User: The target is a bacterial very short patch repair endonuclease.

Target sequence: MRNIRSKNTRPEKEVARELRRRKIYFSTHSQTVLGKPDFLFRRKKVAVFIDSDFWHGNPGHFKMPKSNVRYWKAKITRNRERDEEVNAGLKKTGWRVVRIWEHIVYKDLSKSVARIVKYL

Starting antibody Fv, numbered sequentially along each chain: VH: QVQLVQSGAEVKKPGSSVKVSCRASGGSFSGHAISWVRQAPGQGLEWMGGIYIFIDAAHYAQKFQGRVTITADASTSTAYMELSSLRSEDTAVYYCARNRDSDYDERYSSSRGYAYWGQGTLVTVSS VL: AIRMTQSPSSVSASVGDRVTITCRASQSTPYSVAWYQQKPGKAPKLLIYSDSTLASGVPSRFSGSGSGTDFTLTISSLQPEDFATYYCQQERELGTTFGPGTKVDIK

Here is the predicted structure of the unmutated complex.
């Protein structure tokens, strides 16, 4: 079994560890919520995404690869469009969406978790 | 304060091209998308296209595909819209526009309505 | 691509009247709607975003609502400065669509 390692990147692991340390329960799957959030708080309807700066196109932390530029322009554009669609769809069904850049998790885990806890 | 300042009015002959500039100040340039919206006399607003500046990725409304080119120059904080093969129906005011910012960070600021508009550029196409 | 329609296309009203403008998307999408006010010779001004959130500095007599395919802008008590054309917009960063506009005139 691919032990969810492709879903539990290092920053996701750090956030999960801190939430458990604070005794905060969360879900990560089952009855798929739109966009497959990294963390779900079903009672409060909070959906959390830990976004790769590269994959989701963080302007301050993005570097265009030297090759396949046309491919990467299209791919990052599609990912941003999908994020917009997912955010809108979740909001329409009563979810609060929290998206955190992965580099921010590395820089300040406590502040990143505080952004989530703010809505719980 | 975010400001978008456009180039001045132009009079063009049919078959020629026009390139309108939009200079941004008062905020981050590369972190946003700039859109172009036109309005013919007495008509409504029409989205023409826009650009994700940081990846130089432009998108066009199907109606304008092939005639419009949208570019940006981060060193001068300026976006450009060039419309070719001009016809009298292209007589309009051309606006650049940008989405509003968000308090939480850059990740949540997209697609929240166009809070910032240029003053508009009248392009008149006449024989 | 979706179409946005507005009704009415124009309305004549008096100061103090309640005015309601409807925007309809040609099909259901998850995207919210923004509303703009435009006066002759001026750029559009953002009034409402995310269906119902007032933009900074917009008077509370403006309100927005809606879901699915039907969205409304309401002016609870029309003021002299509110005579303008109003546009709805499907909120997308790129690939957006505006409604055709509704002109609000003095009766």
């Amino acid at each position: 079994m691919r032990n969810i390692r492709s879903k539990n990147t290092r920053p996701e692991k750090e956030v999960a560890r801190e939430l458990r340390r604070r005794k905060i329960y969360f879900s990560t799957h089952s009855q798929t919520v739109l966009g497959k959030p990294d963390f779900l708080f079903r009672r409060k309807k909070v959906a959390v995404f830990i976004d790769s700066d590269f994959w989701h196109g963080n302007p301050g932390h993005f570097k265009m690869p030297k090759s396949n530029v046309r491919y990467w322009k299209a791919k990052i554009t599609r990912n941003r469009e999908r994020d917009e669609e997912v955010n809108a769809g979740l909001k329409k069904t009563g979810w609060r969406v929290v998206r955190i850049w992965e580099h921010i998790v590395y820089k300040d885990l406590s502040k990143s978790v505080a952004r989530i806890v703010k809505y719980l | 304060q975010v400001q978008l300042v456009q180039s001045g009015a132009e009079v063009k002959k049919p078959g020629s091209s026009v390139k309108v500039s939009c200079r941004a100040s008062g905020g981050s340039f590369s972190g946003h998308a700039i859109s172009w919206v036109r309005q013919a006399p007495g008509q409504g607003l029409e989205w023409m296209g826009g650009i994700y500046i940081f990846i130089d990725a432009a998108h066009y409304a199907q109606k304008f595909q092939g005639r419009v080119t949208i570019t940006a120059d981060a060193s001068t904080s300026t976006a450009y819209m060039e419309l070719s093969s001009l016809r009298s129906e292209d007589t309009a005011v051309y606006y650049c526009a940008r989405n509003r910012d968000s308090d939480y960070d850059e990740r949540y600021s997209s697609s929240r309505g166009y809070a910032y508009w240029g003053q508009g550029t009248l392009v008149t196409v006449s024989s | 691509a979706i179409r946005m329609t507005q009704s009415p296309s124009s309305v004549s009203a008096s100061v103090g009247d309640r005015v309601t403008i409807t925007c309809r998307a040609s099909q259901s999408t998850p995207y919210s709607v923004a509303w703009y006010q435009q006066k002759p010779g001026k750029a559009p001004k953002l009034l409402i975003y995310s269906d119902s959130t007032l933009a900074s500095g917009v008077p509370s007599r403006f309100s927005g609502s809606g879901s699915g395919t039907d969205f409304t802008l309401t002016i609870s008590s029309l003021q002299p400065e509110d005579f303008a054309t109003y546009y709805c917009q499907q909120e997308r960063e790129l690939g957006t669509t505006f409604g055709p506009g509704t002109k609000v005139d003095i009766k």

All structures and effects here are computed predictions of the binding interface, not measurements.

The first variant combines VH Asp56Tyr, Arg107Met and Ser111Arg. The original residues pair with the target's Lys73, Asp51 and Asp83, and Glu84, respectively. What happens?

Expert: The predicted effect is neutral, so the starting design remains the running best. VH Tyr56 keeps only a backbone hydrogen bond to the target's Lys73, and VH Arg111 finds no steady partner. VH Met107 loses both salt bridges but still lies against the target's Arg99 and Trp101. Removing a positive charge beside that arginine may offset the losses.

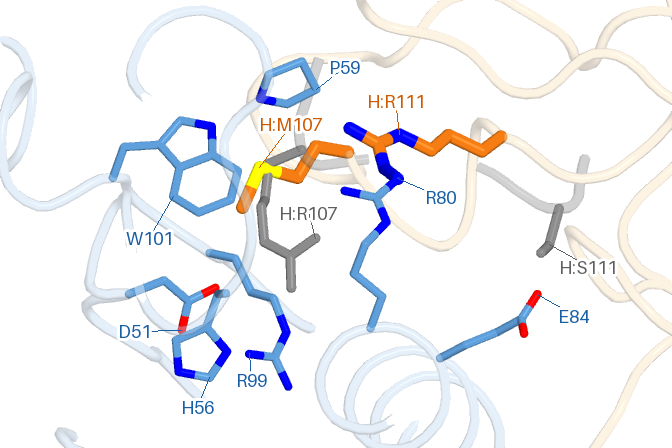
VH Arg107Met and Ser111Arg near the target's Asp51, Glu84, Arg99 and Trp101, with old side chains gray, new ones orange and target residues blue. The close-ups each come from a single predicted structure, whose polar contacts are dashed; the text goes by what most predictions agree on, which may be fewer bonds.

User: VH Ile55, in CDR-H2, rests against the target's Phe62, Met64 and Ile76. What about Ile55Trp?

Expert: The predicted effect is strongly negative, with no reliable placement of the antibody. Tryptophan is probably too bulky for this hydrophobic patch.

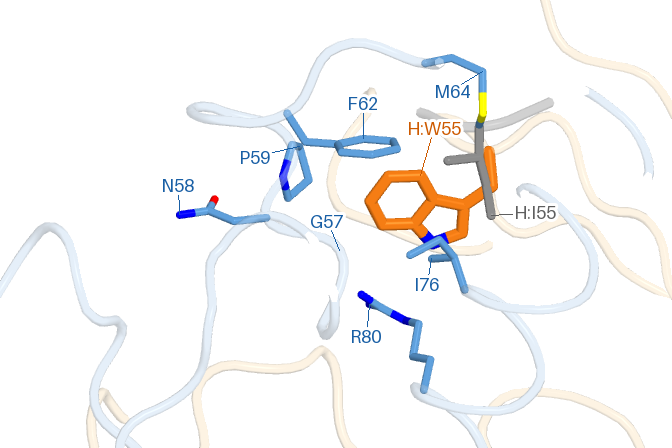
VH Ile55Trp with the target's Phe62, Met64 and Ile76.

User: Next come VH Tyr52Pro, VH Asp105Thr and VL Arg92Gly. The tyrosine contacts the target's Thr77 and Arg80, the aspartate pairs with its Arg115, and the arginine grazes its Glu84.

Expert: Together they have a large negative predicted effect, and the binding arrangement becomes uncertain. Losing the ring or the salt bridge could be responsible, as could altered loop shapes.

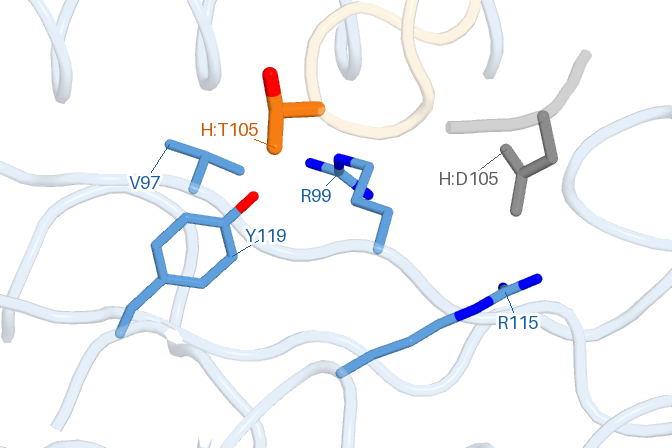
VH Asp105Thr, overlaid on the earlier pose, with the target's Arg99, Arg115 and Tyr119.

User: VH Asp56 has a salt bridge and a backbone hydrogen bond to the target's Lys73. How does Asp56Thr fare?

Expert: Its predicted effect is negative. Threonine hydrogen-bonds to the lysine, but both original interactions go. The earlier tyrosine also lacked the charge, yet it kept the backbone bond and had companion mutations that may have compensated.

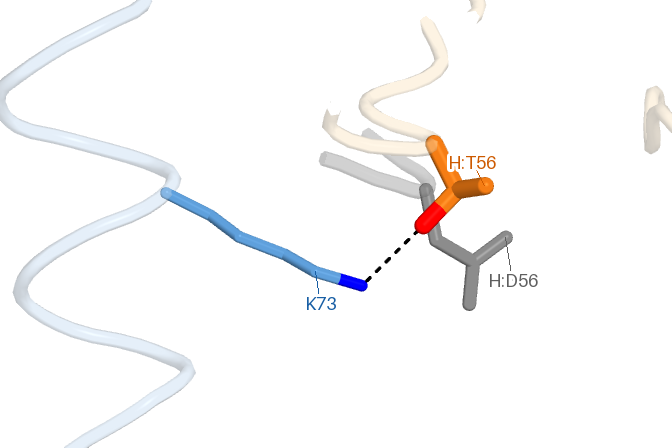
VH Asp56Thr beside the target's Lys73.

User: What about VH Tyr104Phe with VL Asp51Ser and Arg92Gly? The tyrosine brushes the target's Arg115 and Lys118, the aspartate pairs with its Lys92, and the arginine just reaches its Glu84.

Expert: The predicted effect is sharply negative, and no dependable pose emerges. The missing salt bridge may matter. VL Arg92Gly also appears in both triples that lose their pose, so it could loosen CDR-L3, but it is never tested alone.

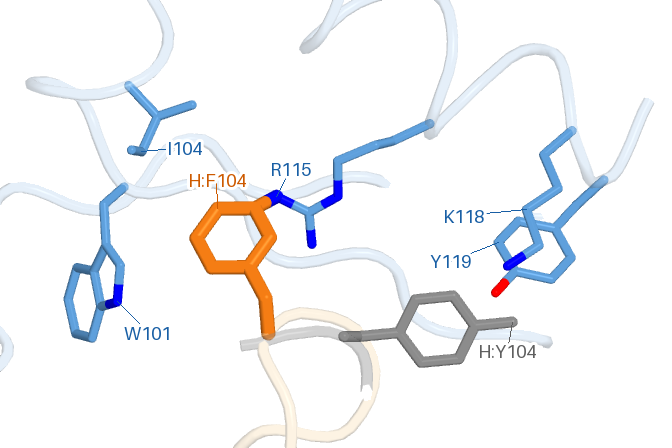
VH Tyr104Phe near the target's Arg115, Lys118 and Tyr119.

User: And VH Tyr104Glu alone, replacing that light contact with the target's Arg115 and Lys118?

Expert: The predicted effect is positive, making this the running best. VH Glu104 lies against the target's Arg115 and forms a salt bridge, so an acid likely suits this basic helix. Nearby, VH Glu106 gains a backbone hydrogen bond to the target's Asn87, although VH Arg107 loses its pairing with the target's Asp83.

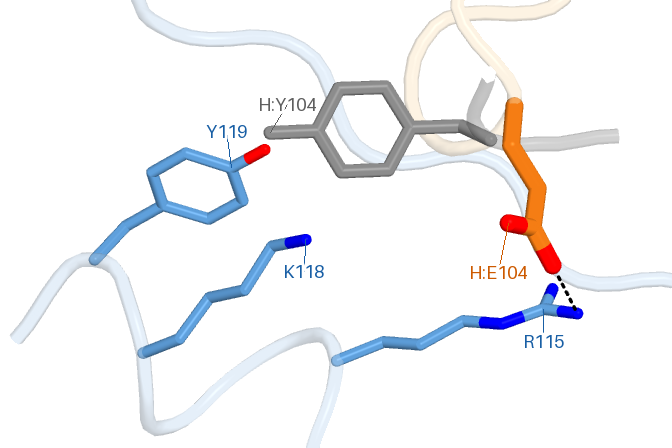
VH Tyr104Glu with the target's Arg115, Lys118 and Tyr119.

User: Now take VH His59Asn, VH Tyr108Asp and VL Tyr31Phe. The histidine hydrogen-bonds to the target's Glu81. VH Tyr108 bonds to the target's His56 backbone and contacts its Arg80 and Asp83, while VL Tyr31 covers its Glu84, Glu85 and Ala88.

Expert: The predicted effect is roughly neutral, and the running best stays. VH Asn59 and VL Phe31 preserve their predecessors' contacts. VH Asp108 keeps little, but new salt bridges may compensate: VH Arg107 to the target's Asp83, and VL Arg92 to its Glu84.

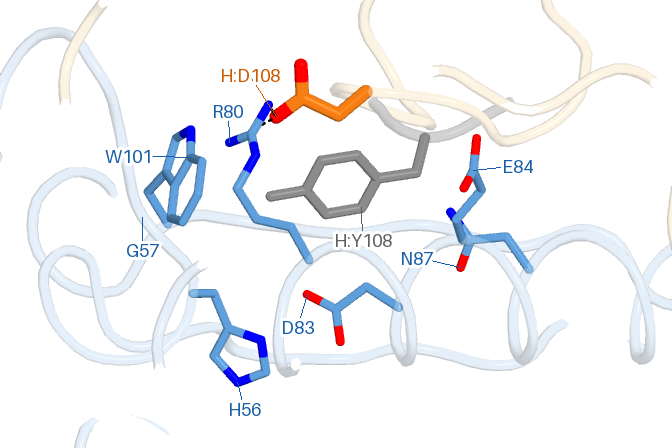
VH Tyr108Asp among the target's His56, Arg80, Asp83 and Asn87.

User: What of VH Ala57Leu, VH Ser111Phe and VL Thr29Asp? The alanine and serine skim the target's Thr77 and Lys91, respectively, and the threonine has a backbone hydrogen bond to its Lys92.

Expert: Here the predicted effect is strongly negative. VH Leu57 settles against the target's Lys73 and Thr77, but VH Phe111 makes little contact and VL Asp29 loses the hydrogen bond. VH Tyr52 and Ile55 also lose contact with the target's Arg80 and Ile76, respectively, hinting that added bulk displaces CDR-H2.

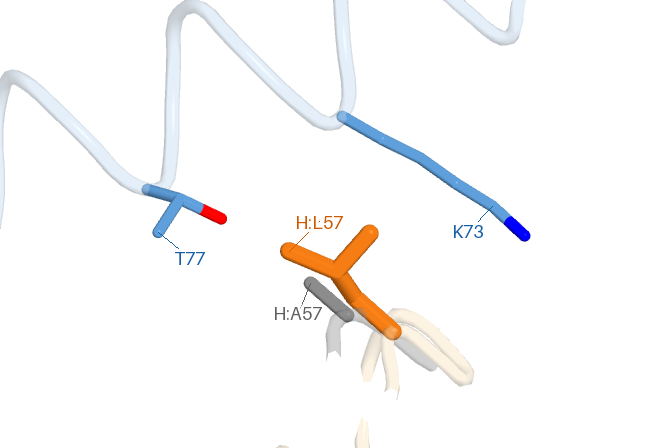
VH Ala57Leu with the target's Lys73 and Thr77.

User: VH Tyr52 lies against the target's Thr77 and Arg80. What does Tyr52Asn do?

Expert: It has a large negative predicted effect. Asparagine hardly reaches the target's Arg80, and VH Ile55 slips off the target's Phe62 and Met64. The ring probably helps seat the whole loop, which would also fit the earlier proline variant.

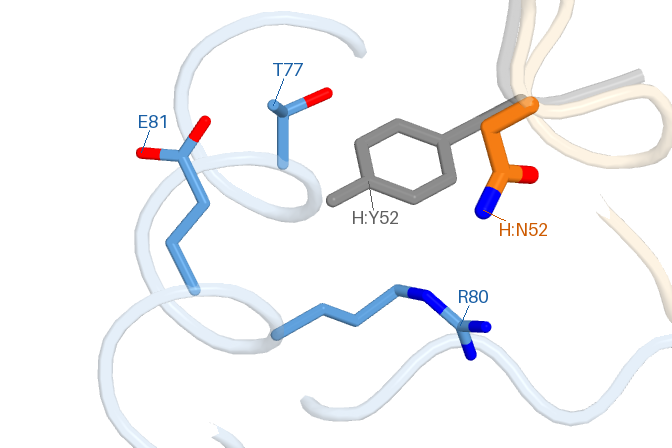
VH Tyr52Asn near the target's Thr77, Arg80 and Glu81.

User: Consider VH Ser102Tyr, Ser109Gly and Ser111Pro in CDR-H3. The first serine has no steady contact, the second grazes the target's Asn87 and Lys91, and the third only its Lys91.

Expert: The predicted effect is positive, and all three join the running best. VH Gly109 makes a backbone hydrogen bond to the target's Asn87, VH Pro111 rests on its Glu84, and VH Tyr102 brushes its Arg80. Glycine's freedom and proline's rigidity may shape the loop to this helix, though their contributions cannot be separated.

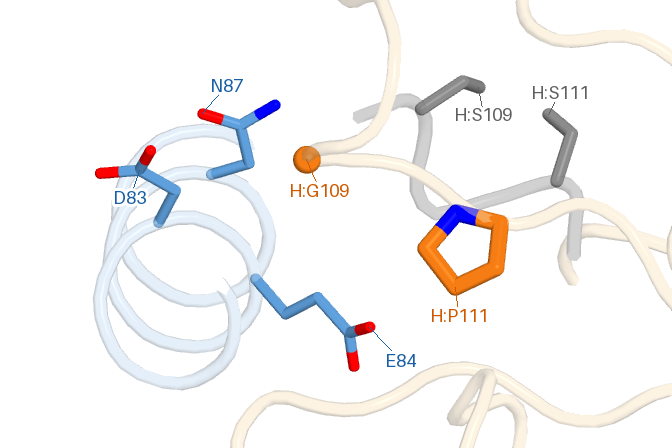
VH Ser109Gly and Ser111Pro, with the two designs superposed, beside the target's Asp83, Glu84 and Asn87.

User: What if VH Gly109Glu replaces that glycine, whose backbone bonds to the target's Asn87?

Expert: The predicted effect is negative. The bond disappears, and VH Asp105 loses both its backbone pairing with the target's Arg99 and its salt bridge to the target's Arg115. A side chain here seems to disturb the loop's fit.

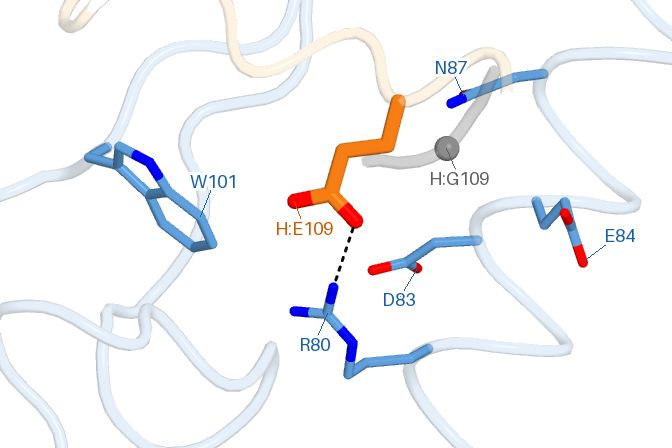
VH Gly109Glu near the target's Asp83, Glu84 and Asn87.

User: VH Ser110 also hydrogen-bonds to the target's Asn87. How about Ser110Thr?

Expert: The predicted effect is negligible, so serine stays. Threonine's hydroxyl likely serves equally well, since the bond persists, though VH Tyr108 loses one to the target's Asp51.

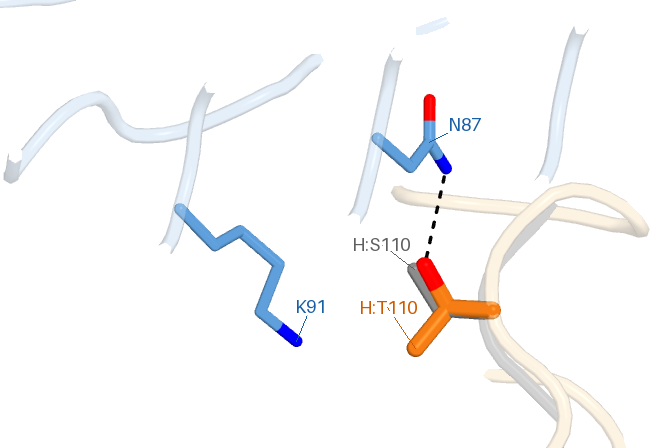
VH Ser110Thr with the target's Asn87 and Lys91.

User: And VH Ala57Glu, His59Asn and Ser110Tyr? The alanine now contacts the target's Lys73, while the histidine and serine hydrogen-bond to its Glu81 and Asn87, respectively.

Expert: That combination's predicted effect is strongly negative. Both hydrogen bonds go, and VH Glu57 forms no salt bridge. VH Tyr110 spreads over the target's Asn87, Lys91 and Val97, apparently displacing VH Glu106 from that valine. An earlier variant tolerated VH Asn59, so the two larger side chains are likelier causes.

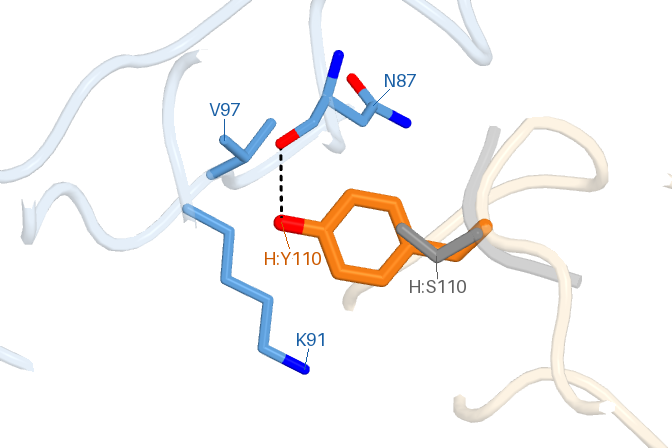
VH Ser110Tyr against the target's Asn87, Lys91 and Val97.

User: VH Ser30, in CDR-H1, only just reaches the target's Pro59. What about Ser30Val?

Expert: The predicted effect is neutral, and the mutation is not kept. Valine remains just as peripheral. VH Tyr108 trades its bonds to the target's Asp51 and Asp83 for contact with its Pro59, a shift the local contacts don't explain.

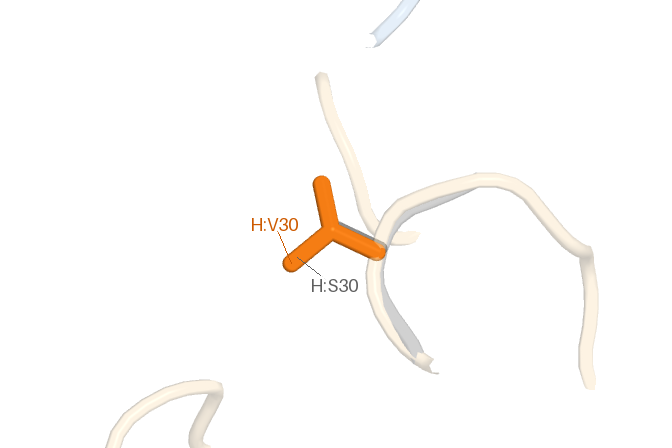
VH Ser30Val, with no target residue close enough to be drawn.

User: Which design comes out best, and what does this target want?

Expert: The best carries VH Ser102Tyr, Tyr104Glu, Ser109Gly and Ser111Pro. Its modelled interface is confident, and the predicted effect relative to the start is strongly positive.

Final sequence: VH: QVQLVQSGAEVKKPGSSVKVSCRASGGSFSGHAISWVRQAPGQGLEWMGGIYIFIDAAHYAQKFQGRVTITADASTSTAYMELSSLRSEDTAVYYCARNRDYDEDERYGSPRGYAYWGQGTLVTVSS VL: AIRMTQSPSSVSASVGDRVTITCRASQSTPYSVAWYQQKPGKAPKLLIYSDSTLASGVPSRFSGSGSGTDFTLTISSLQPEDFATYYCQQERELGTTFGPGTKVDIK

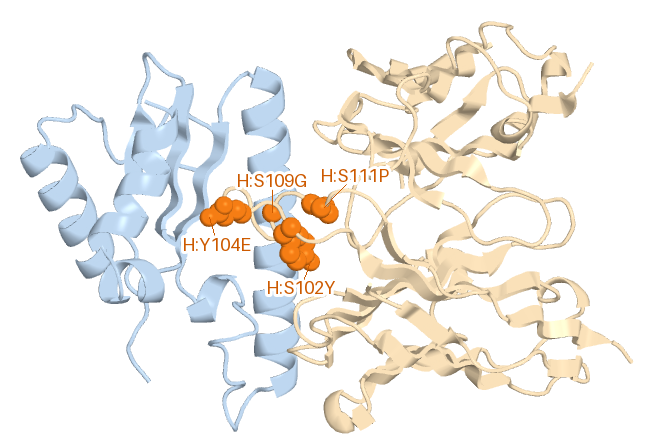
The final complex, with the target pale blue, the binder pale orange and the mutated side chains as orange spheres.

In CDR-H2, the predictions favor aromatic VH Tyr52 against the target's Thr77, and VH Phe54 and Ile55 on the hydrophobic patch around its Phe62. VH Asp56 complements the target's Lys73.

In CDR-H3, they favor acids at VH 104 to 106, facing the target's Arg115, Lys118 and Lys91, although VH Glu104 ends up making a backbone hydrogen bond instead of its earlier salt bridge. The loop then follows the helix bearing the target's Glu84 and Asn87, with glycine at VH 109, a small hydroxyl side chain at 110 and proline at 111. An aromatic ring at VL 31 covers the same helix.

They disfavor tryptophan at VH 55, losing the ring at VH 52, threonine at VH 56 and glutamate at VH 109. Larger residues at VH 57, tyrosine at VH 110 and glycine at VL 92 are also suspect, but only on evidence from combined mutations.